The target is invasion protein IalB from Paracoccaceae, possibly a single domain of it.

Target sequence: MKAEAKREGAKRIGARLAAAALALAAAAAAPAQATAQQSTNRVEAFRDWSVFTADAGGPVCWIVTQPQSSVATRSGKPVQVQRGDIYLTVAVRPRQGVNSEIAMVAGYPFRDGSTVKAEVGSRSFELFTEGENAWTYPNDDGEIINAMKAGAAIVMTGVSSRGTTTIDRFSLLGFTDALTSAQTRCK

Starting minibinder sequence: MKLTEKEKQKKKGLSKRSVFAEFGKLLLKFDKEQKENGGSDDSKPALEKLVEKFTEMLEKAEAAEAAQ

Predicted complex (target, then binder):
């Protein structure tokens, strides 16, 4: 006398709603500005060295510093001279086969055929000159880089086209970190 | 009979190497000037112009080396 007809219940919605959809929105945040900043020039500093990047037929990085001190002498006597800006740079351009290209920009024209003496600790290297630039010989780059990683300063001695000797001291504080950053960024 | 190994090394790619050295100098100079000016957005067009100049200098150096 008791019989209950069972009604078909409404389908329960076991909705697999990924409420975690929120995580996706955060990922799409500011892509354009970061990309533009990364594709032109990003400035980073490691103690006394600055890192720059550019895209020029592939990634190119520079690490750059200015001298801590600069003096000029003529006939062994201190002189005051007018110089352009002085830089020590290392370029990393792997797509062009350049792992660490060292250049000094002296702010004056070197005497033709002269060389620059580079001193790091007890080690000494010869750089050749062209115009206002001094360059390491590529076969020396490995030894020079290793010396710079182990040293506190590099001292560059050159002679101008007018016979003035210049002695420029560059800090190597932050050199290893700056070079590593450049080599990581420019592959 | 006099061309040393060092002389061979210094002639290789000198035009292009000079462009990279000059641009590294210009970049550091530009960055210092920007910091003195407080990092204004006005510096972006000037930086883009500098990069365009670098690209032109590099293309010329590459073309000159390829023509040899």
């Amino acid at each position: 006398m008791k019989a209950e007809a069972k009604r078909e219940g409404a389908k329960r919605i076991g909705a697999r709603l990924a409420a975690a959809a929120l995580a996706l929105a955060a990922a799409a945040a500011a892509p354009a500005q970061a990309t533009a900043q990364q594709s032109t020039n990003r400035v980073e500093a490691f103690r006394d060295w600055s890192v720059f990047t550019a895209d020029a037929g592939g990634p190119v990085c520079w690490i750059v510093t200015q001298p801590q001190s600069s003096v000029a002498t003529r006939s062994g006597k201190p002189v005051q001279v007018q110089r352009g800006d002085i830089y020590l740079t290392v370029a990393v351009r792997p797509r062009q086969g350049v792992n660490s290209e060292i250049a000094m920009v002296a702010g004056y024209p070197f005497r033709d055929g002269s060389t620059v003496k580079a001193e790091v600790g007890s080690r000494s290297f010869e750089l050749f000159t062209e115009g206002e630039n001094a360059w390491t010989y590529p076969n020396d780059d490995g030894e020079i880089i290793n010396a710079m990683k182990a040293g506190a300063a590099i001292v560059m001695t050159g002679v101008s086209s007018r016979g003035t000797t210049t002695i420029d001291r560059f800090s190597l504080l932050g050199f290893t970190d700056a070079l590593t950053s450049a080599q990581t960024r420019c592959k | 009979m006099k061309l040393t190994e060092k002389e061979k090394q210094k002639k290789k790619g000198l035009s292009k190497r000079s462009v990279f050295a000059e641009f590294g100098k210009l970049l550091l100079k530009f960055d210092k000037e920007q910091k003195e000016n407080g990092g204004s957005d006005d510096s972006k067009p000037a930086l883009e112009k500098l990069v365009e100049k670098f690209t032109e200098m590099l293309e010329k150096a590459e073309a000159a080396e390829a023509a040899q």

Every structure and every effect on binding described here is computed, not measured.

Design 1 applies Phe20→Ser to the starting binder, which serves as the reference until something improves on it. Phe20, in the binder's second helix, rests against target Val60, Trp62 and Arg93, with a backbone hydrogen bond to Trp62. The model suggests that the edit loosens binding, and it is dropped. The variant cannot be placed reliably, but serine is probably too small to cover the surface under the ring.

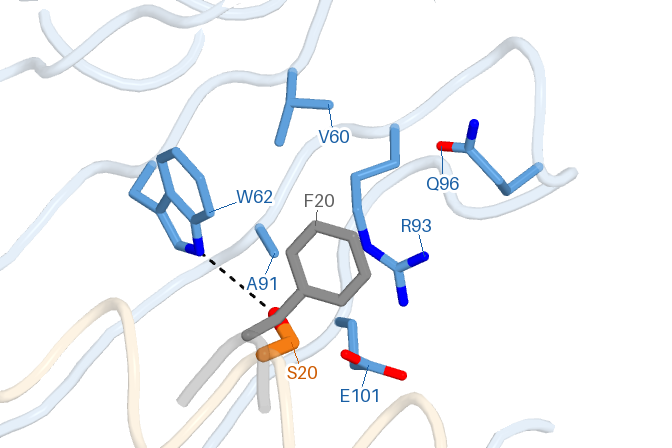
Phe20→Ser near target Val60, Trp62 and Arg93, with the old side chain in gray, the new one in orange and target residues in blue. Here and below, any dashes link polar atoms that lie close in one sampled model; the description keeps to bonds found in a majority of the models.

Design 2 is Lys16→Arg/Leu47→Met. Lys16, in helix 2, sits near the similarly charged target Arg93, while Leu47, in helix 3, grazes target Asn41. Applied to this binder, the pair yields a looser predicted complex, and neither edit is kept. Arg16 still faces Arg93 and Met47 only brushes Asn41, while the binder shifts and its Lys32 loses a hydrogen bond to target Gln66. That loss may contribute, though neither edit can be blamed individually.

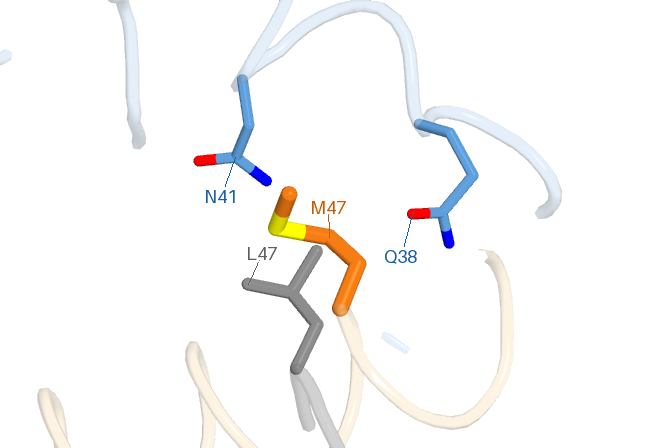
Leu47→Met beside target Gln38 and Asn41.

Design 3, Phe23→Arg, replaces a helix 2 ring that lies against target Trp62. Per the model, the edit probably impairs recognition severely, so Phe23 stays. No dependable arrangement emerges. A likely cause is the exchange of an aromatic contact for a flexible, charged group that is costly to shield from water.

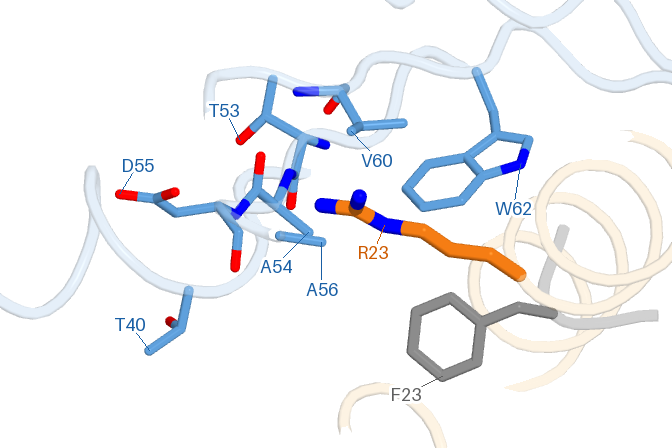
Phe23→Arg laid onto the reference pose, near target Ala56, Val60 and Trp62.

Design 4 is Arg17→Trp. In helix 2, Arg17 forms a salt bridge with target Glu101 and leans on target Trp135. Applied to the reference, the edit is predicted to disfavor binding strongly and is discarded. The new contacts are uncertain. Tryptophan offers a broad surface but no charge to pair with Glu101, which may account for the loss.

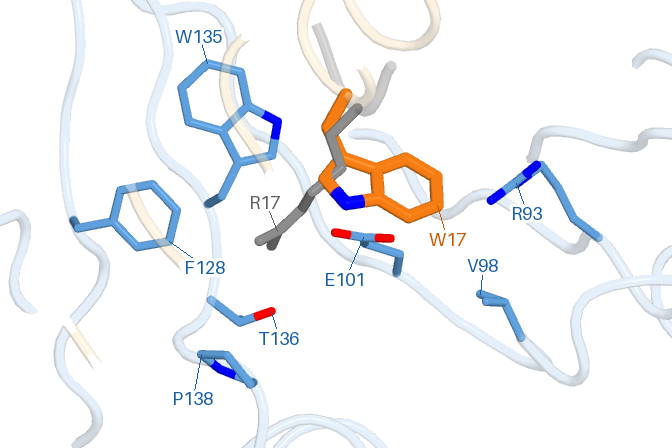
Arg17→Trp among target Glu101, Phe128 and Trp135.

Design 5, Arg17→Val, puts a short, branched side chain in place of the same partner of target Glu101 and Trp135. Predicted affinity goes down sharply, and the reference stands. The model settles on no trustworthy complex. Valine lacks both the charge and the reach of arginine, so it plausibly gives up both interactions.

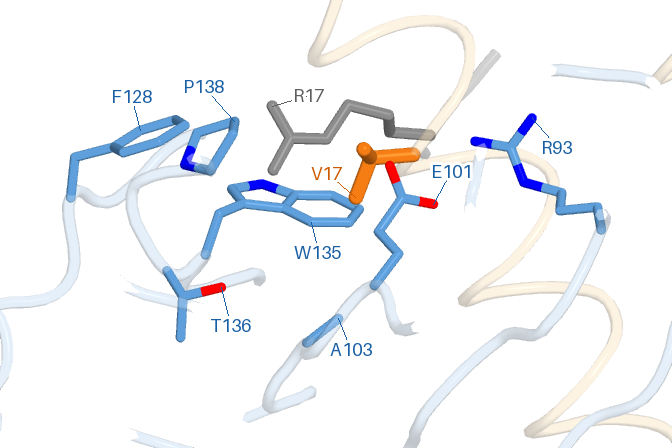
Arg17→Val overlaid on the reference pose, with target Glu101, Ala103 and Trp135.

Design 6 is Leu27→Ile, at a helix 2 position touching target Phe52 and Trp62. The modeled complex suggests essentially no change in binding, so Leu27 is retained. Ile27 keeps Phe52 and trades Trp62 for target Asn41. As the binder moves, its Phe20 and Phe54 also lose packing against Trp62, but Phe20 reaches target Gln96, and binder Lys32 exchanges its bond to target Gln66 for a salt bridge with Asp85. Gains and losses appear to cancel.

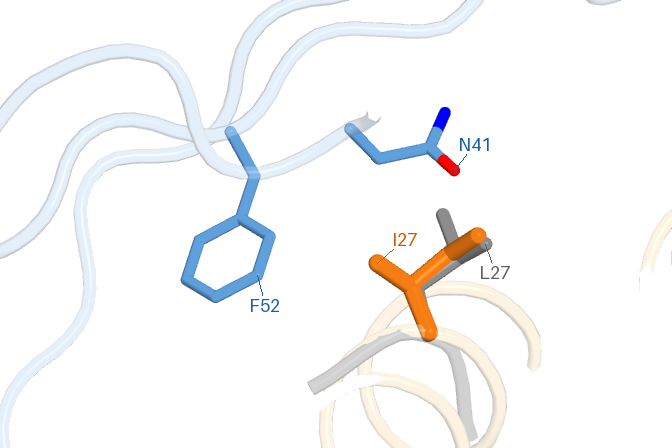
Leu27→Ile near target Asn41 and Phe52, with the old binder laid onto the new pose.

Design 7, Arg17→Tyr, returns to the binder residue that meets target Glu101 and Trp135. The edit yields a much looser binder in the prediction and is not kept. Its placement is unresolved. Tyrosine can stack and donate a hydrogen bond, but these abilities apparently do not substitute for a positive charge.

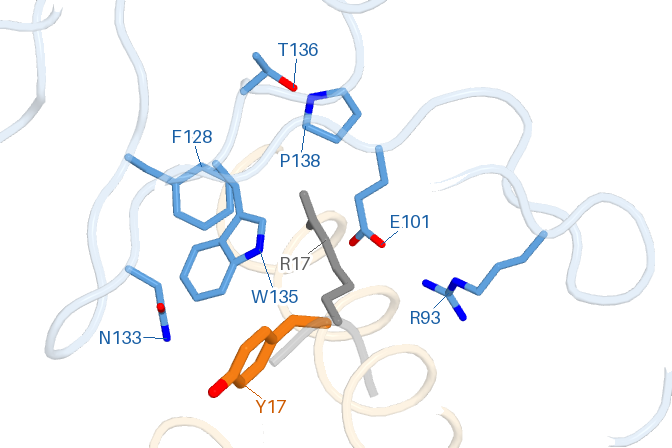
Arg17→Tyr with target Glu101, Phe128, Asn133 and Trp135.

Design 8 is Arg17→Leu, again at the contact with target Glu101 and Trp135. Per the model, recognition probably suffers greatly, and Arg17 remains. There is no reliable structure to inspect. With aromatic and aliphatic replacements all faring badly, the simplest inference is that this site needs arginine's long, positively charged side chain, and hydrophobic bulk is not enough.

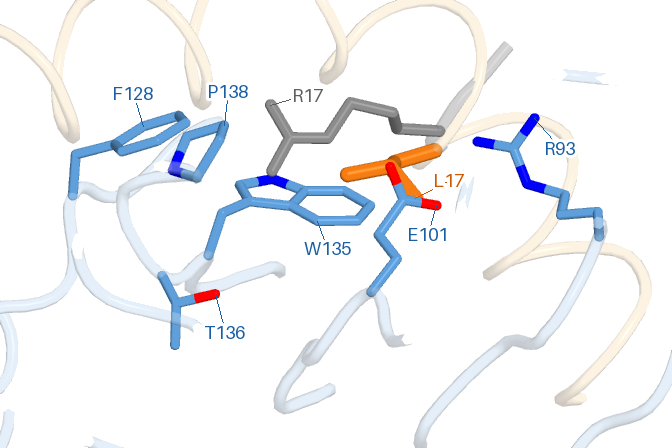
Arg17→Leu superimposed on the reference pose, near target Glu101, Phe128 and Trp135.

Design 9, Leu27→Ala, trims the side chain lying against target Phe52 and Trp62. Applied to the reference, it disfavors computed binding and is dropped. The variant's position on the target is uncertain. Since isoleucine is tolerated here, alanine is probably just too short to reach the aromatic surface.

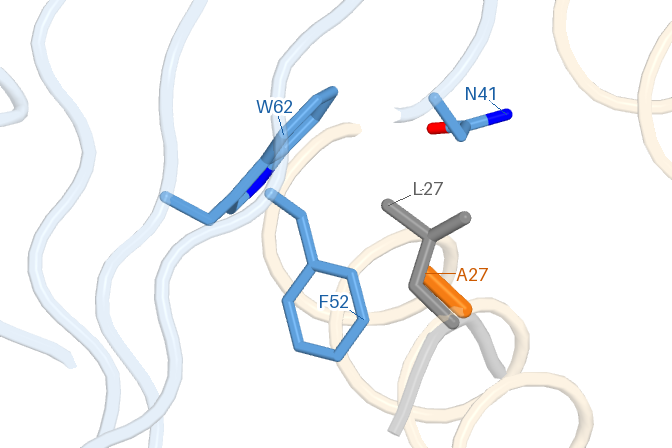
Leu27→Ala laid onto the reference pose, beside target Asn41, Phe52 and Trp62.

Design 10 is Lys16→Thr, at the lysine whose positive charge lies close to target Arg93. Predicted affinity goes up, and this design becomes the reference. Thr16 makes only light contact with target Arg93 and Gln96. The binder shifts, and its Glu62 gains a hydrogen bond to Gln96. It gives up the hydrogen bonds from Phe20 and Lys32 to target Trp62 and Gln66, along with the contact between Ala21 and target Trp135. Relief of charge repulsion is the likely benefit, consistent with design 2, where arginine keeps the charge.

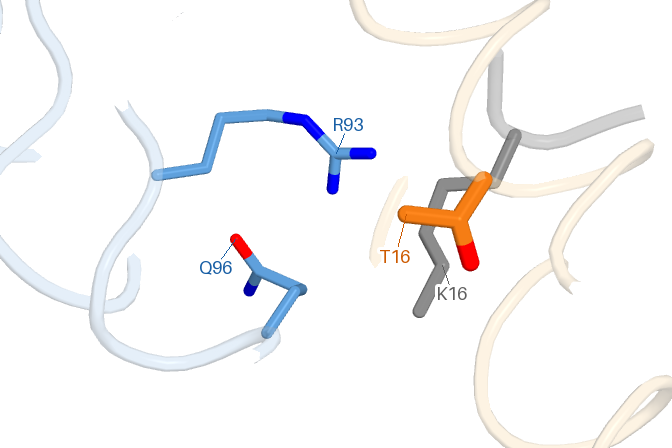
Lys16→Thr next to target Arg93 and Gln96.

Design 11, Gly24→Val, adds a side chain where helix 2 only skims target Trp62. The modeled complex suggests much tighter binding, and the edit joins Thr16 in the reference. Val24 nestles against target Trp62 and Tyr87. In the adjusted pose, binder Thr16 and Leu58 meet target Gln96 and binder Glu62 meets target Arg95, while binder Lys25 leaves target Val105. Valine probably fills a gap between the two aromatic rings, burying enough nonpolar surface to reseat the binder.

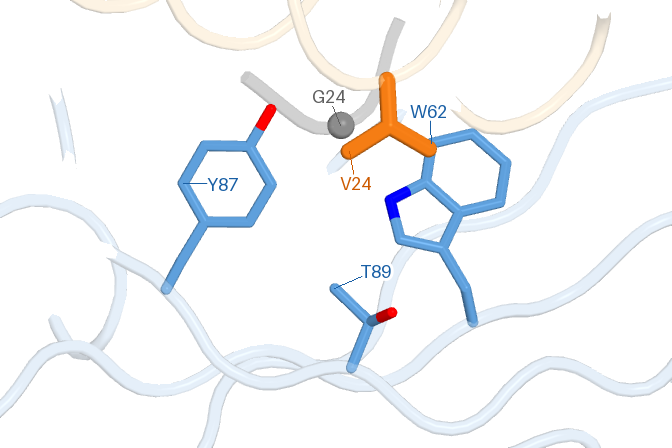
Gly24→Val with target Trp62, Tyr87 and Thr89.

Design 12 is Leu27→Gln/Lys35→Arg, both in helix 2. Leu27 now contacts target Asn41, Phe52 and Trp62, and Lys35 lies near the positive target Arg42. Together the edits yield a tighter predicted binder, and both are carried forward. Gln27 keeps leucine's neighbors and adds hydrogen bonds to Asn41 and Trp62, whereas Arg35 still faces a like charge. The pose shifts, and binder Lys25 loses a backbone hydrogen bond with target Tyr87. The glutamine's new bonds offer a plausible explanation, but neither edit is tested alone.

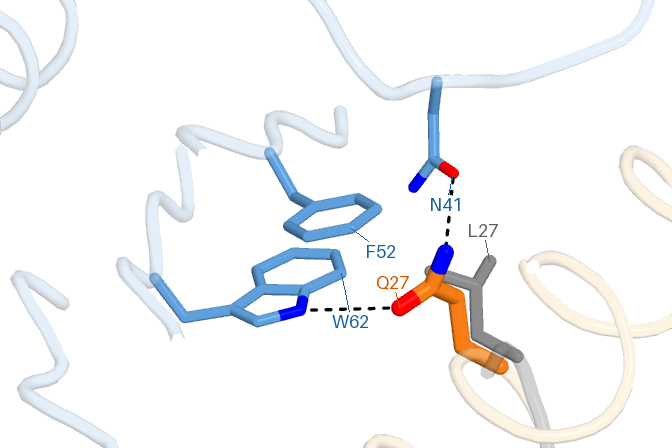
Leu27→Gln among target Asn41, Phe52 and Trp62.

Design 13, Phe20→Ala, alters the residue now set against target Val60, Trp62, Ala91 and Arg93. Per the model, the edit probably impairs recognition, so Phe20 stays. Ala20 retains only Arg93. The binder moves, bringing its Phe54 onto Val60 and breaking the hydrogen bond from its Gln27 to Trp62. As with serine, a small side chain seems unable to cover this largely nonpolar patch.

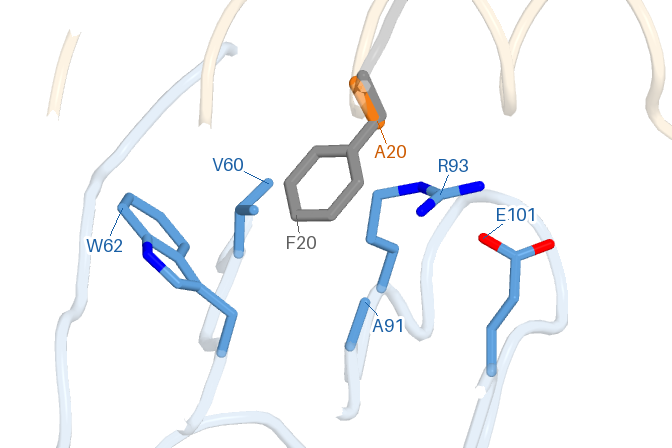
Phe20→Ala near target Val60, Trp62, Ala91 and Arg93.

Design 14 is Arg35→Gln, which removes the binder's positive charge beside target Arg42. Applied to the reference, it is about binding-neutral in the model and is not adopted. Gln35 forms a hydrogen bond with Arg42. Replacing repulsion with a bond would be expected to help, so the contacts do not explain this result.

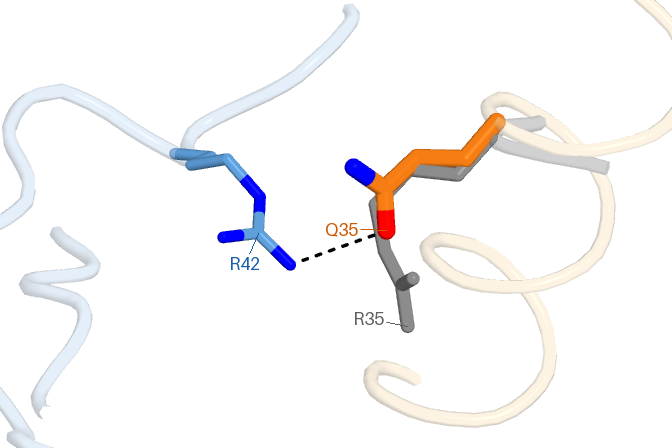
Arg35→Gln beside target Arg42.

Design 15, Lys44→Glu, reverses a charge in helix 3 at a position with no consistent target contact. Predicted affinity stays about the same, and the reference keeps Lys44. Glu44 finds no lasting partner either, so the position probably lies too far outside the interface for its charge to matter.

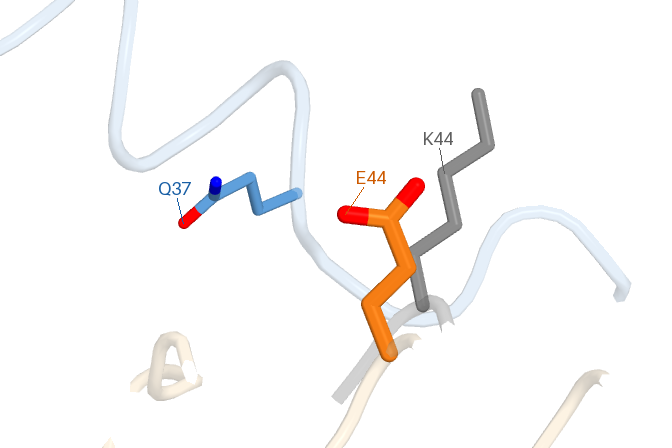
Lys44→Glu with target Gln37.

Design 16 is Val24→Gly, restoring the starting residue where valine touches target Trp62 and Tyr87. The modeled complex suggests much looser binding, so Val24 is kept. Gly24 hardly reaches Trp62. In the shifted pose, binder Lys25 and Asp31 settle against target Tyr87 and Arg42, but binder Glu5, Thr16 and Arg17 lose interactions with target Asn139, Gln96 and Phe128, respectively. The reversal mirrors design 11 and supports the idea that filling this gap steadies the wider interface.

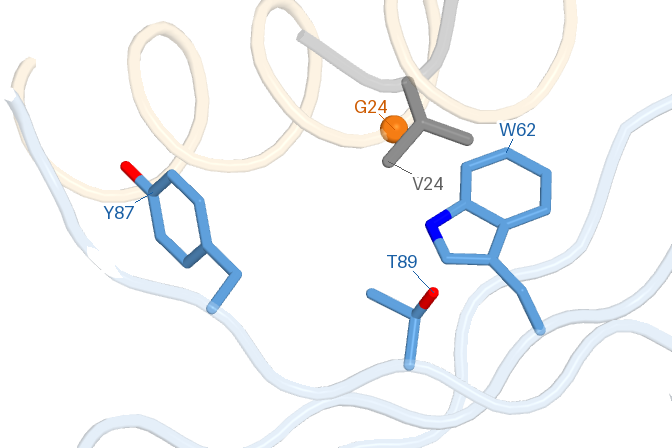
Val24→Gly near target Trp62, Tyr87 and Thr89.

Design 17, Ser18→Leu, changes a helix 2 residue that has no persistent partner on the target. It yields a binder predicted to be roughly equivalent to the reference and is not carried forward. Leu18 reaches target Trp135, while binder Gln27 loses its hydrogen bond to target Trp62. The added nonpolar contact may simply offset that loss.

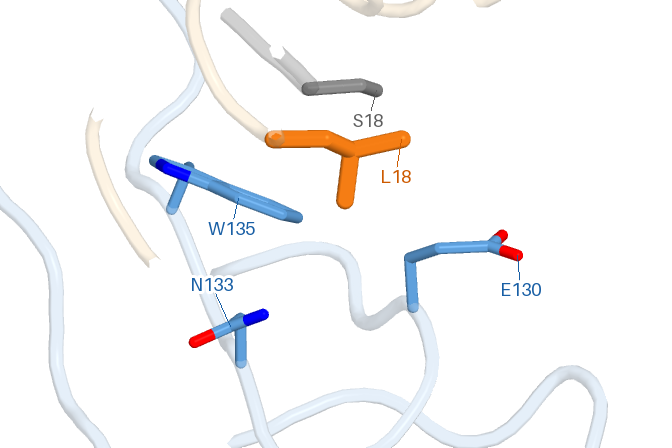
Ser18→Leu with target Glu130, Asn133 and Trp135.

The best design overall is design 12, which carries Lys16→Thr/Gly24→Val/Leu27→Gln/Lys35→Arg. It is predicted to bind far better than the starting binder, and its interface is modeled with confidence.

Final sequence: MKLTEKEKQKKKGLSTRSVFAEFVKLQLKFDKEQRENGGSDDSKPALEKLVEKFTEMLEKAEAAEAAQ

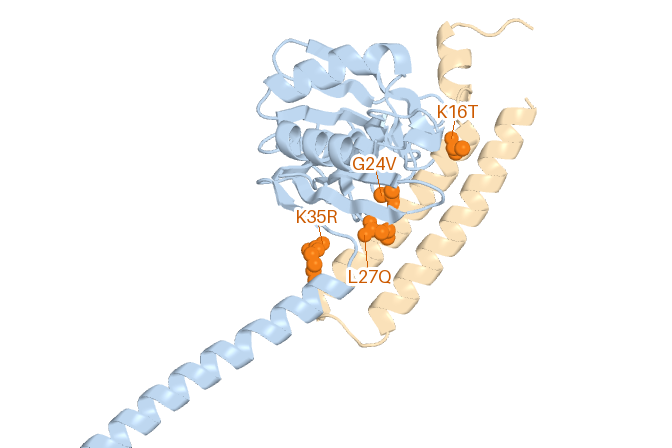
The whole final complex, with the target in pale blue, the binder in pale orange and the side chains that differ from the start as orange spheres.

The predictions favor a binder whose second helix covers the target's aromatic surface of Phe52, Trp62, Tyr87 and Trp135. On that helix they favor arginine at 17, against target Glu101, Phe128 and Trp135, although its starting salt bridge is not seen in the final complex. They also favor phenylalanines at 20 and 23 around target Trp62, and a compact hydrophobic residue such as valine at 24, between Trp62 and Tyr87. Binder position 16 does best with a neutral residue such as threonine near target Arg93. Position 27 suits a medium-sized side chain, and glutamine, introduced together with Arg35, adds hydrogen bonds to the packing there.

Other modeled contacts flank this core but are not tested by edits. Helix 1 lies along target Tyr137 to Asn139, binder Leu28 meets target Phe52, Val64 and Tyr87, and binder Asp31, Lys32 and Glu62 form salt bridges with target Arg42, Asp85 and Arg95, respectively. The single edits at binder positions 18, 35 and 44 make little predicted difference. The predictions argue against a positive charge at 16 or 23, an aromatic or aliphatic replacement for Arg17, a small side chain at 20 or 27, and glycine at 24.